# Substitutions in a minibinder against thiosulfate sulfurtransferase like domain containing 1

The target was thiosulfate sulfurtransferase like domain containing 1, from jawed vertebrates.

Target sequence: MADTAQAIISYEELKQLLGSRNIHLFDVRSPEEVGRGKILDSVNIPVDEVEMALKMDPEAFRKKYKVEKPTQQDTNIVFHCQMGMRGAQALTTAQSLGYSRARHFSGGYKEWSDKEGK

Starting binder sequence: GLSLREKFERIIREMREKFGDDPRLMRIIEELERVFYRWARRPSRRLARRLMRLIIRLFRRGAITAEQADDMLAYLFENPGLEKESREVFREQ

The two are predicted to dock like this:
């Protein structure tokens, strides 16, 4: 089982990862929610699509989502939603598919938008 | 549209209707309802943490969807400053 203490990341950790530009940040909210505001550089994969997305061939993933598909060993995969529950579901799905180092920004867009001074 | 409080109350009502014959789930649903109305009357971090744990427990038991759970959390987070409690609760899962 992956180290649970490392699976949840804070706003500060997420900001550092985004600054390094070496992150797969997946917003699992609905497209309508994303249209009202998103974390810059996040890629929308609604929570019900996560299993399909992680099972598809890397070329198909890149065509559909316009970013490279993460590998199962990547430590820079982060899921988030609005408040945390859909992100937790996405993390569970990813872990079941072998993405054992995936992480979750549990505070979601609510915490992000609050702390960005918005 | 429904207010966030009305959505929370609707989800409780729907769970009671759907799972009324399941005594283990009903015990959790009734506890959620009791804690919800205590918290709504007099908010505290302790009660918010307890609500979050109950919401996650109901989700894990299949009583609510992740979207319903997020709707319930949205009402709690209208109260600012629960980020640490949220991280602690999700870390426990």
């Amino acid at each position: 089982m992956a180290d649970t203490a490392q699976a949840i990341i804070s706003y500060e950790e997420l900001k550092q990862l985004l600054g390094s530009r070496n992150i797969h940040l997946f917003d699992v909210r609905s497209p309508e929610e994303v249209g009202r505001g998103k974390i810059l550089d996040s890629v929308n994969i609604p929570v019900d699509e996560v299993e399909m997305a992680l099972k598809m061939d890397p070329e198909a993933f890149r065509k559909k989502y316009k970013v490279e598909k993460p590998t199962q060993q990547d430590t820079n995969i982060v899921f988030h939603c609005q408040m945390g529950m859909r992100g937790a579901q996405a993390l569970t799905t990813a872990q079941s598919l072998g993405y054992s180092r995936a992480r979750h920004f549990s505070g979601g867009y609510k915490e992000w938008s609050d702390k960005e001074g918005k | 549209g429904l207010s966030l409080r009305e959505k929370f109350e609707r989800i409780i009502r729907e769970m009671r209707e759907k799972f009324g014959d399941d005594p283990r789930l009903m015990r959790i649903i009734e506890e959620l309802e009791r804690v919800f109305y205590r918290w709504a009357r007099r908010p505290s971090r302790r009660l918010a943490r307890r609500l979050m744990r109950l919401i996650i427990r109901l989700f894990r038991r299949g009583a609510i969807t992740a979207e319903q759970a997020d709707d319930m959390l949205a009402y709690l987070f209208e109260n600012p400053g629960l980020e640490k409690e949220s991280r602690e609760v999700f870390r426990e899962q």

All structures and binding effects described here were predicted by computation, not measured in a laboratory.

## Trial 1: Met52Leu/Glu67Arg

Met52Leu/Glu67Arg increased predicted affinity over the starting design, and this variant became the parent. Position 52, in the binder's third helix, made no lasting contact with either side chain. Glu67, in the fourth helix, had grazed target Arg86, while its replacement found no stable partner.

Elsewhere, binder Phe77 gained a backbone hydrogen bond to target Lys110, and binder Arg91 settled against target Ile8. Binder Asp70 lost its hydrogen bonds to the backbone of target Gly84 and Met85. The benefit may have been indirect, and neither substitution could be credited alone.

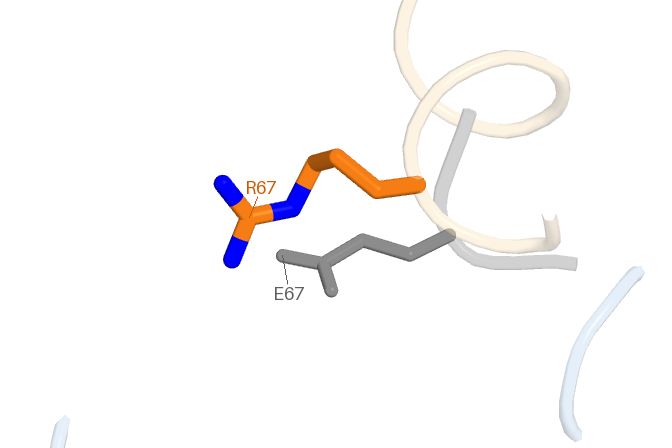
Glu67Arg, with the old side chain in gray and the new one in orange; target residues, blue in these close-ups, are too distant to appear here. Throughout, dashed lines are the polar contacts of just the one model drawn; a bond that most other predictions lack is treated as absent in the text.

## Trial 2: Glu83Asp

With Glu83Asp, the binder was predicted to bind far more weakly than the parent. Glu83, in the fifth helix, had rested against target Glu111 despite the nearby negative charge of target Asp114. Aspartate made no consistent contact, the binder repositioned, and its Arg87 left target Ile8 and Ser10. Aspartate keeps the charge but is one carbon shorter, so reach may have mattered.

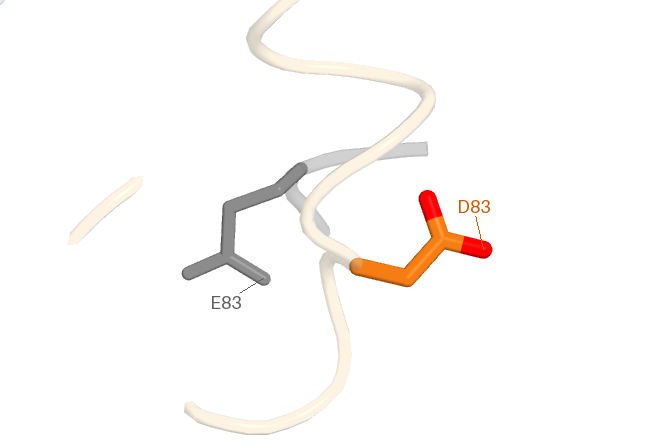
Glu83Asp, with the old binder overlaid on the new pose and no target residue near enough to show.

## Trial 3: Ala69Thr/Asp70Met

Ala69Thr/Asp70Met was far inferior to the parent by the score. In the parent's fourth helix, Ala69 lay against target Met85 and Asp70 formed a salt bridge with target Arg86. The variant could not be placed reliably, so its contacts were unknown. Methionine cannot form that bridge, and branched threonine may have crowded Met85, but the two effects could not be separated.

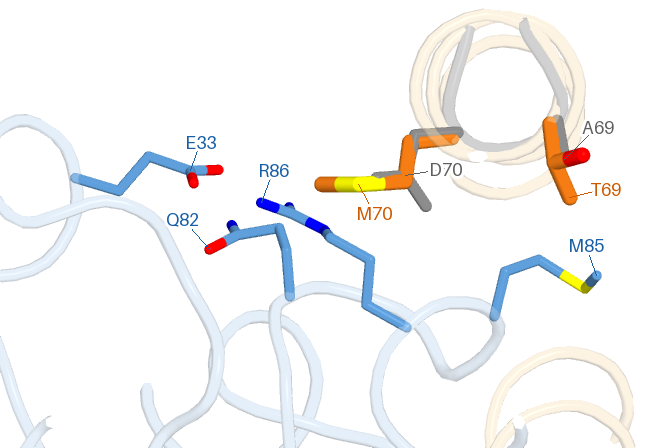
Ala69Thr/Asp70Met, overlaid on the earlier design's pose, with target Glu33, Gln82, Met85 and Arg86.

## Trial 4: Asp70Glu/Arg87Lys/Phe90Val

Predicted affinity decreased sharply with Asp70Glu/Arg87Lys/Phe90Val, and no trustworthy binding arrangement emerged. Besides altering the salt-bridging Asp70, this trial changed two residues of the fifth helix. Arg87 had touched target Ile8 and Ser10, while Phe90 had covered a patch made of target Ile8, Gly84, Met85, Ala88, His104 and Ser106. Both charges were preserved, which suggested that side-chain shape mattered. Valine, in particular, offers much less surface than a phenyl ring.

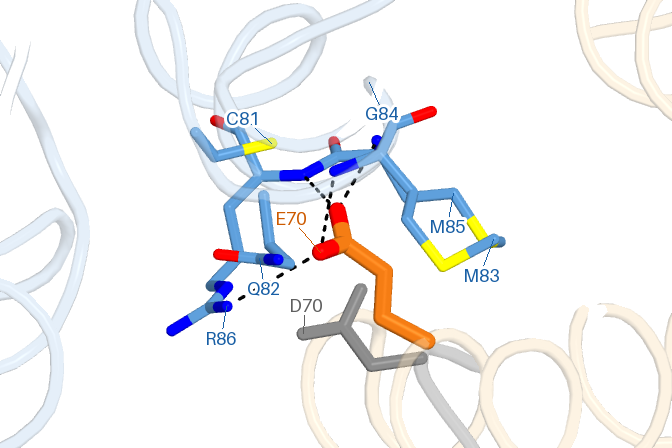
Asp70Glu, shown with the target stretch from Cys81 to Arg86.

## Trial 5: Phe59Trp/Arg60Val/Arg87Trp

Phe59Trp/Arg60Val/Arg87Trp was expected to reduce affinity greatly. In the third helix, Trp59 met target Met85 just as phenylalanine had, and position 60 stayed out of the interface. Trp87 traded arginine's contacts with target Ile8 and Ser10 for one with target Ser106. Meanwhile, binder Phe90 lost target His104 and Ser106, so the bulky indole may have intruded on its neighbor's site.

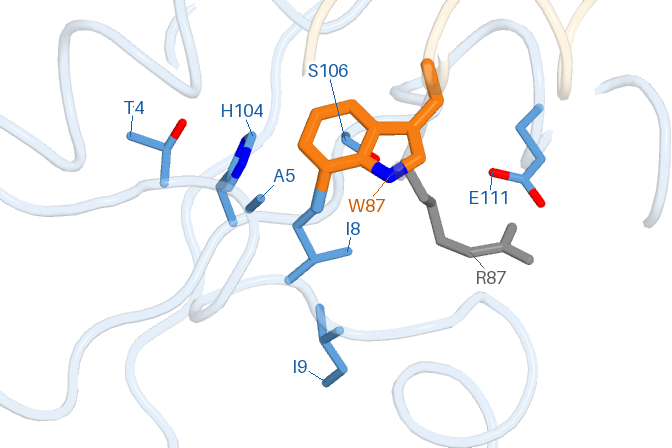
Arg87Trp among target residues including Ile8, His104, Ser106 and Glu111.

## Trial 6: Arg87Leu

On its own, Arg87Leu was predicted to diminish binding. Leucine gave up target Ile8 and Ser10 and only brushed target Met83. The binder sat differently, with its Glu83 parted from target Glu111 and its Phe90 from target Ala88. A shorter, purely hydrophobic side chain apparently could not hold the fifth helix as arginine had.

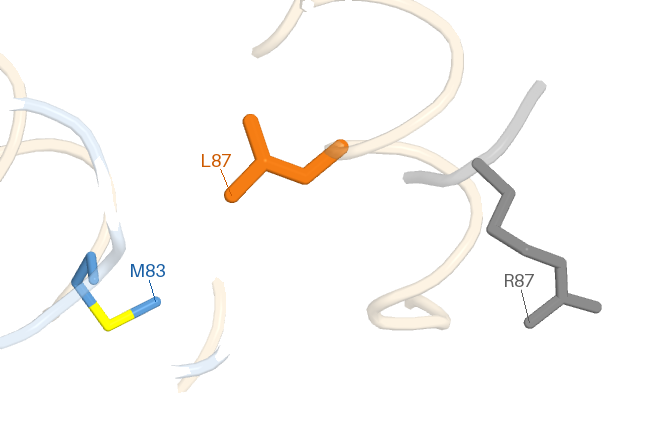
Arg87Leu and target Met83, with the old binder overlaid on the new pose.

## Trial 7: Glu83Ser

Glu83Ser caused a large decrease in predicted affinity. Serine did not maintain glutamate's contact with target Glu111. Binder Phe77 also lost its backbone hydrogen bond to target Lys110, and binder Phe90 drew away from target His104. Removing a negative charge beside an acidic patch might look attractive, but this result, like the aspartate one, suggested that glutamate's reach outweighed any repulsion.

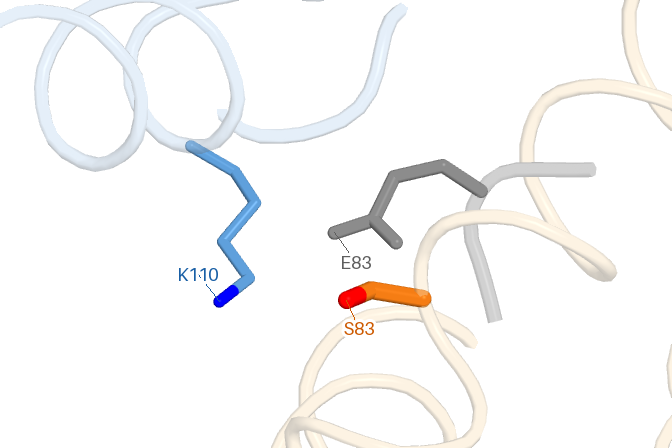
Glu83Ser and target Lys110, with the old binder overlaid on the new pose.

## Trial 8: Phe77Tyr/Phe90Ile/Arg91Leu

The Phe77Tyr/Phe90Ile/Arg91Leu variant was predicted to bind much more weakly. Tyr77 kept phenylalanine's contact with target Met83 but lacked the backbone hydrogen bond to target Lys110. Leu91 retained target Ile8 and added Thr4 and Ala5. Ile90, however, merely skimmed target Met85 and Ala88, and the binder moved, detaching its Glu83 and Arg87 from their partners. Losing the broad aromatic surface at position 90 was a plausible cause, though it was not tested alone.

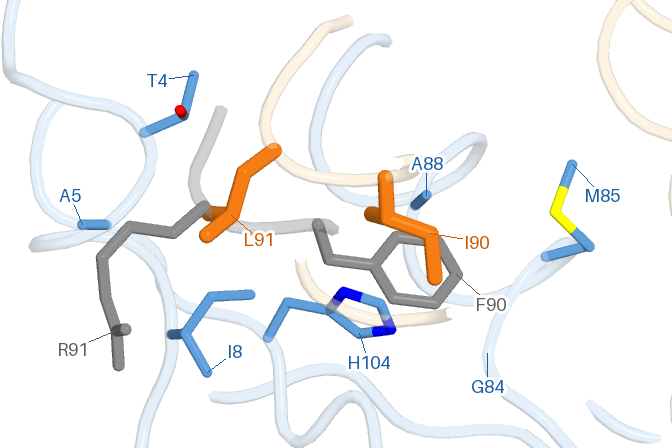
Phe90Ile/Arg91Leu with target residues including Thr4, Ala5, Ile8, Met85 and Ala88.

## Trial 9: Pro80Met/Arg87Glu

By the score, Pro80Met/Arg87Glu was markedly inferior. Pro80, in the loop before the fifth helix, had lightly touched target Lys110 and Asp114, and methionine kept neither contact. Glu87 only grazed target Ile8 and Ser106, where arginine had lain against Ile8 and Ser10. Reversing the charge near target Glu111 may have been costly, as may freeing a loop that proline had stiffened.

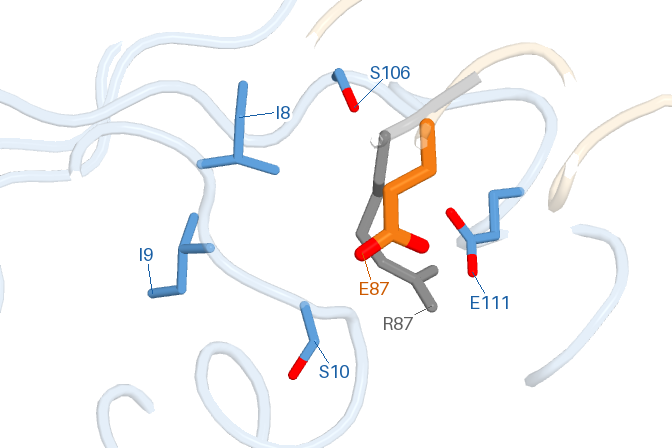
Arg87Glu with target Ile8, Ile9, Ser10, Ser106 and Glu111.

## Trial 10: Leu73Glu/Glu83Gln

Leu73Glu/Glu83Gln was predicted to diminish binding severely, and the variant's position on the target was left uncertain. Binder Leu73, in the fourth helix, had nestled against target Met83 and Met85, a greasy surface that probably suits a carboxylate poorly. Glutamine at binder position 83 preserved length but removed the charge. Its effect could not be disentangled from that of Glu73.

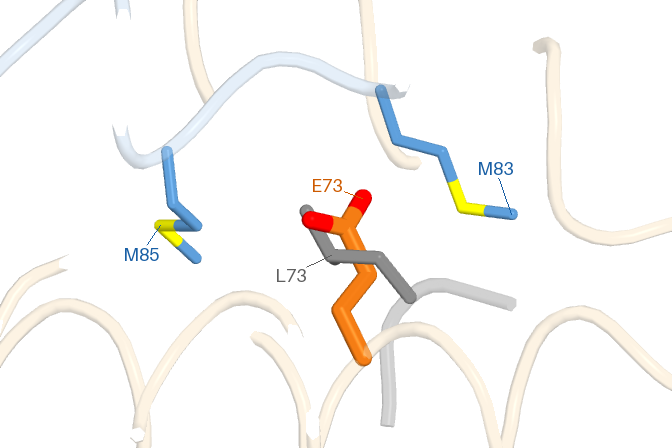
Leu73Glu beside target Met83 and Met85.

## Trial 11: Lys18Arg/Ala66Gly/Ser86Lys

Lys18Arg/Ala66Gly/Ser86Lys was predicted to boost binding, and the variant took over as the parent. Position 18, in the first helix, remained outside the interface. Ala66, in the fourth, had leaned on target Arg86, whereas glycine only brushed Met85 and Arg86.

The clearest change was in the fifth helix. Ser86 had scarcely reached target Ser106, but Lys86 lay against it and hydrogen-bonded to the backbone of target Met83 and Ser106. Lysine's long chain and terminal amine suit exposed backbone carbonyls, making it a likely but unproven contributor. Binder Asp70 also regained its hydrogen bond to the target Met85 backbone, and binder Glu78 replaced Phe77 as the backbone partner of target Lys110.

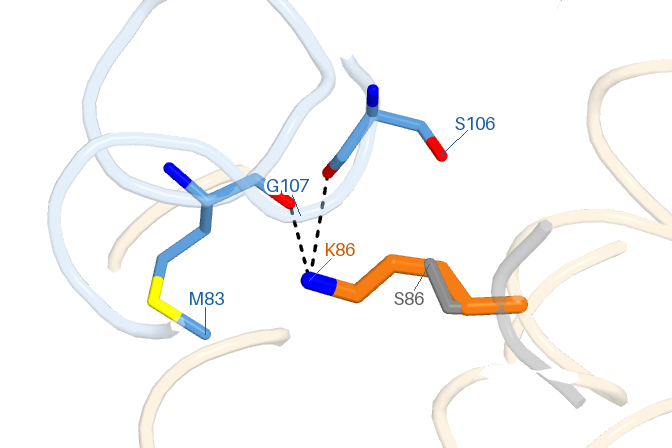
Ser86Lys with target Met83, Ser106 and Gly107.

## Trial 12: Ala74Gly/Phe90Tyr

Against the new parent, Ala74Gly/Phe90Tyr lowered predicted affinity substantially. Removing the methyl group at position 74, in the fourth helix, left only a faint contact with target Met83. Tyr90 gained a hydrogen bond to the backbone of that methionine but let go of target Ile8 and Ala88. Binder Glu78 and Glu83 also lost their holds on target Lys110 and Glu111. The new polar bond apparently did not repay the lost packing.

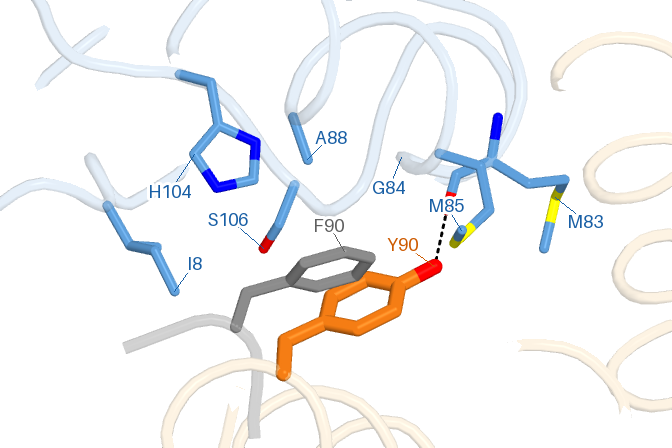
Phe90Tyr with target Ile8, Met83, Gly84, Met85, Ala88, His104 and Ser106.

## Trial 13: Ala69Gly

The binder carrying Ala69Gly was predicted to bind more tightly, so it became the parent. Alanine had pressed against target Met85, while glycine made only slight contact. The one addition elsewhere brought binder Arg67 near target Arg36, a pairing of like charges, so the contacts did not explain the gain. Removing the methyl group may have given Met85 more room, which would also fit the result of the earlier threonine variant.

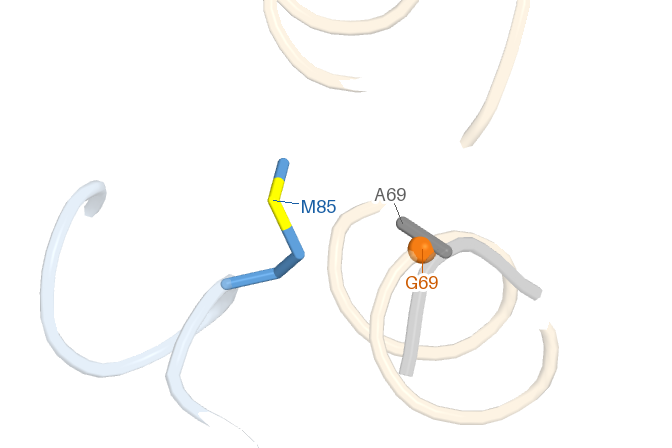
Ala69Gly beside target Met85.

## Trial 14: Ile55Val/Arg87Glu/Phe90Tyr

Ile55Val/Arg87Glu/Phe90Tyr was expected to reduce affinity. Position 55, in the third helix, skimmed target Met85 before and after. This time Glu87 kept the contacts with target Ile8 and Ser10, but it placed a negative charge near target Glu111. Tyr90 held most of phenylalanine's patch and hydrogen-bonded to the target Gly84 backbone, while losing Met85. Binder Glu83 also came close to target Asp114. With packing largely preserved, charge repulsion was a plausible contributor.

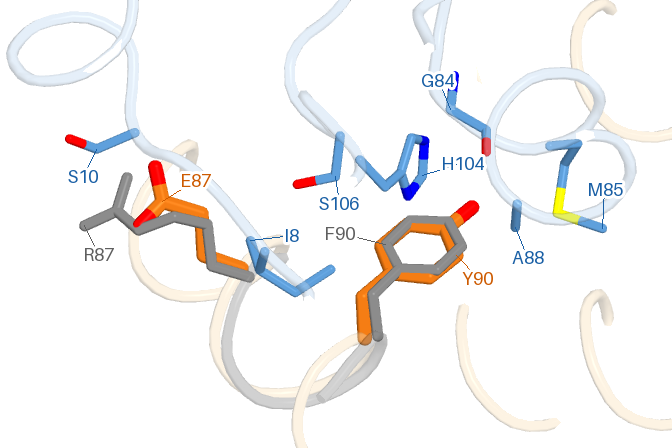
Arg87Glu/Phe90Tyr with target residues including Ile8, Ser10, Gly84, Met85 and His104.

## Trial 15: Arg67His/Leu73Lys/Glu78Asn

Predicted affinity fell steeply with Arg67His/Leu73Lys/Glu78Asn. In this parent, Arg67 formed a salt bridge with target Glu33, despite lying near target Arg36 and Arg86. Histidine kept only the contact with Arg86. Lys73 still touched target Met83 and Met85 and added a hydrogen bond to the Met83 backbone, but it brought a charge to a hydrophobic surface. Asn78, in the loop, lost the backbone hydrogen bond to target Lys110. The binder also changed position, and any of these substitutions could have been responsible.

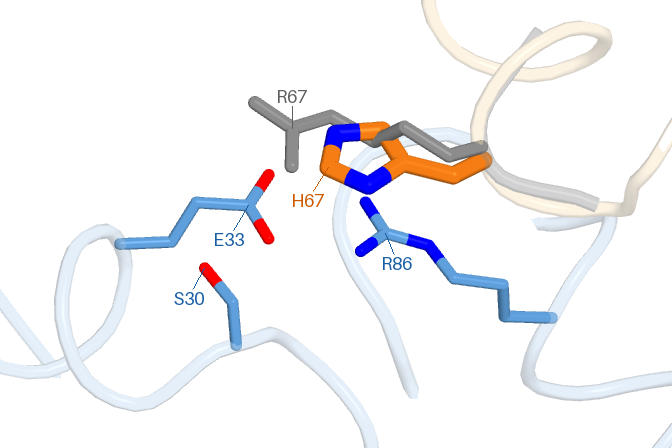
Arg67His with target Ser30, Glu33 and Arg86.

## Trial 16: Ala63Val/Gly69Ala

Ala63Val/Gly69Ala proved far inferior by the score. Position 63, in the loop before the fourth helix, did not engage the target with either residue. Restoring Ala69 restored its contact with target Met85, while binder Arg67 withdrew from target Arg86. This agreed with the earlier preference for glycine. The loss was larger than that earlier gain, however, so valine may also have strained the loop.

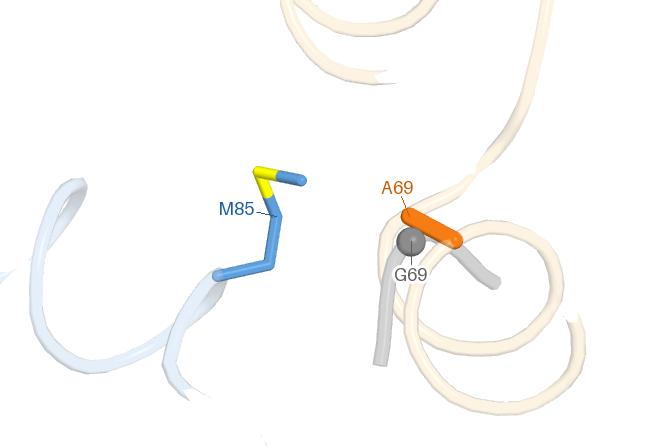
Gly69Ala beside target Met85.

## Trial 17: Ala74Ser/Phe77Leu

Ala74Ser/Phe77Leu was predicted to weaken binding considerably. Ser74 made only glancing contact with target Met83, which alanine had met squarely. Leu77 settled against that methionine more fully than phenylalanine had, but binder Glu78, Glu83 and Arg87 lost target Lys110, Glu111 and Ser10, respectively. Together with the glycine variant, this hinted that position 74 suited a small nonpolar side chain, although neither change was made alone.

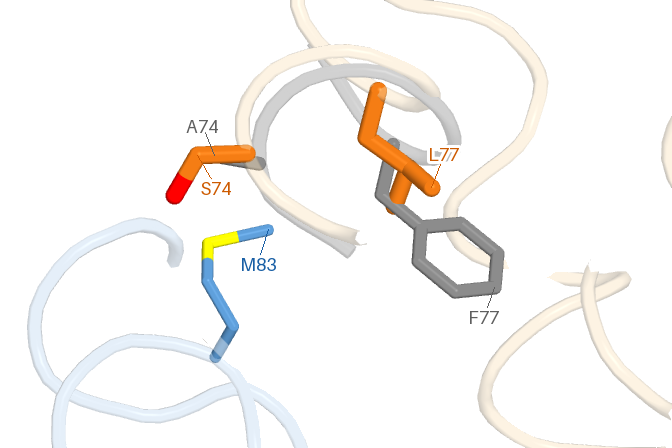
Ala74Ser/Phe77Leu beside target Met83.

## Trial 18: Phe59Leu/Gly66Val

With Phe59Leu/Gly66Val, predicted affinity decreased. Leu59 retained target Met85 but lost phenylalanine's contact with target Gln89. Val66 filled in against target Met85, Arg86 and Gln89, all of which glycine had only brushed. Yet binder Asp70 lost its contact with target Met83 and its hydrogen bond to the Gly84 backbone. The added bulk may have propped the fourth helix away from that target loop.

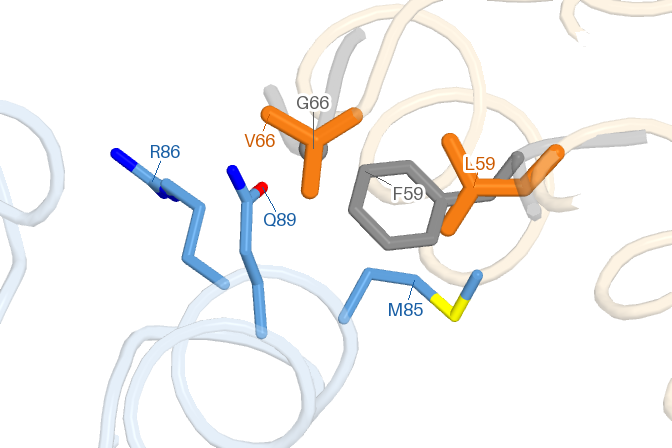
Phe59Leu/Gly66Val with target Met85, Arg86 and Gln89.

## The final design

The best design came from trial 13 and carried Lys18Arg/Met52Leu/Ala66Gly/Glu67Arg/Ala69Gly/Ser86Lys. It was far superior to the starting design by the score, and its interface was predicted with confidence.

Final binder sequence: GLSLREKFERIIREMRERFGDDPRLMRIIEELERVFYRWARRPSRRLARRLLRLIIRLFRRGAITGRQGDDMLAYLFENPGLEKEKREVFREQ

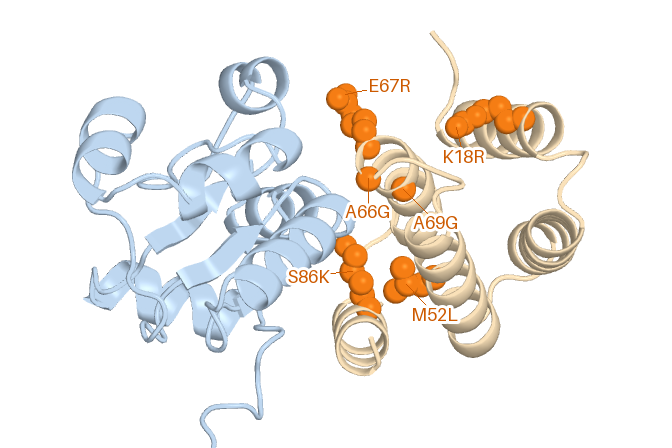
The whole final complex, with the target in pale blue, the binder in pale orange and the side chains that differ from the start as orange spheres.

## What this target wants from a binder

The predictions favored a nonpolar cradle for target Met83 and Met85, built from binder Ile56, Phe59, Leu73 and Ala74. They also favored leaving room beside Met85, with glycine at binder position 69 and, less certainly, at 66. Around this core, binder Asp70 paired with target Arg86 and the Gly84 and Met85 backbone, while binder Arg67 paired with target Glu33. The binder loop at Glu78 added a backbone hydrogen bond to target Lys110.

On the fifth helix, the predictions favored phenylalanine at position 90 to cover the patch between target Ile8, Met85 and His104. Long, basic side chains flanked it: Lys86 reached the backbone of target Met83 and Ser106, Arg87 lay along target Ile8 and Ser10, and Arg91 hydrogen-bonded to target Gln6 and the Ile8 backbone. Binder position 83 did best as glutamate, despite its acidic surroundings.

The clearest things to avoid, each predicted to weaken binding by itself, were shortening binder Glu83 and replacing Arg87 with leucine. Combined substitutions also argued against other replacements at 87, any change to Asp70 or Phe90, a charge at 73, and added bulk at 66 or 69. Extra contacts did not reliably raise predicted affinity when they came at the expense of those already in place.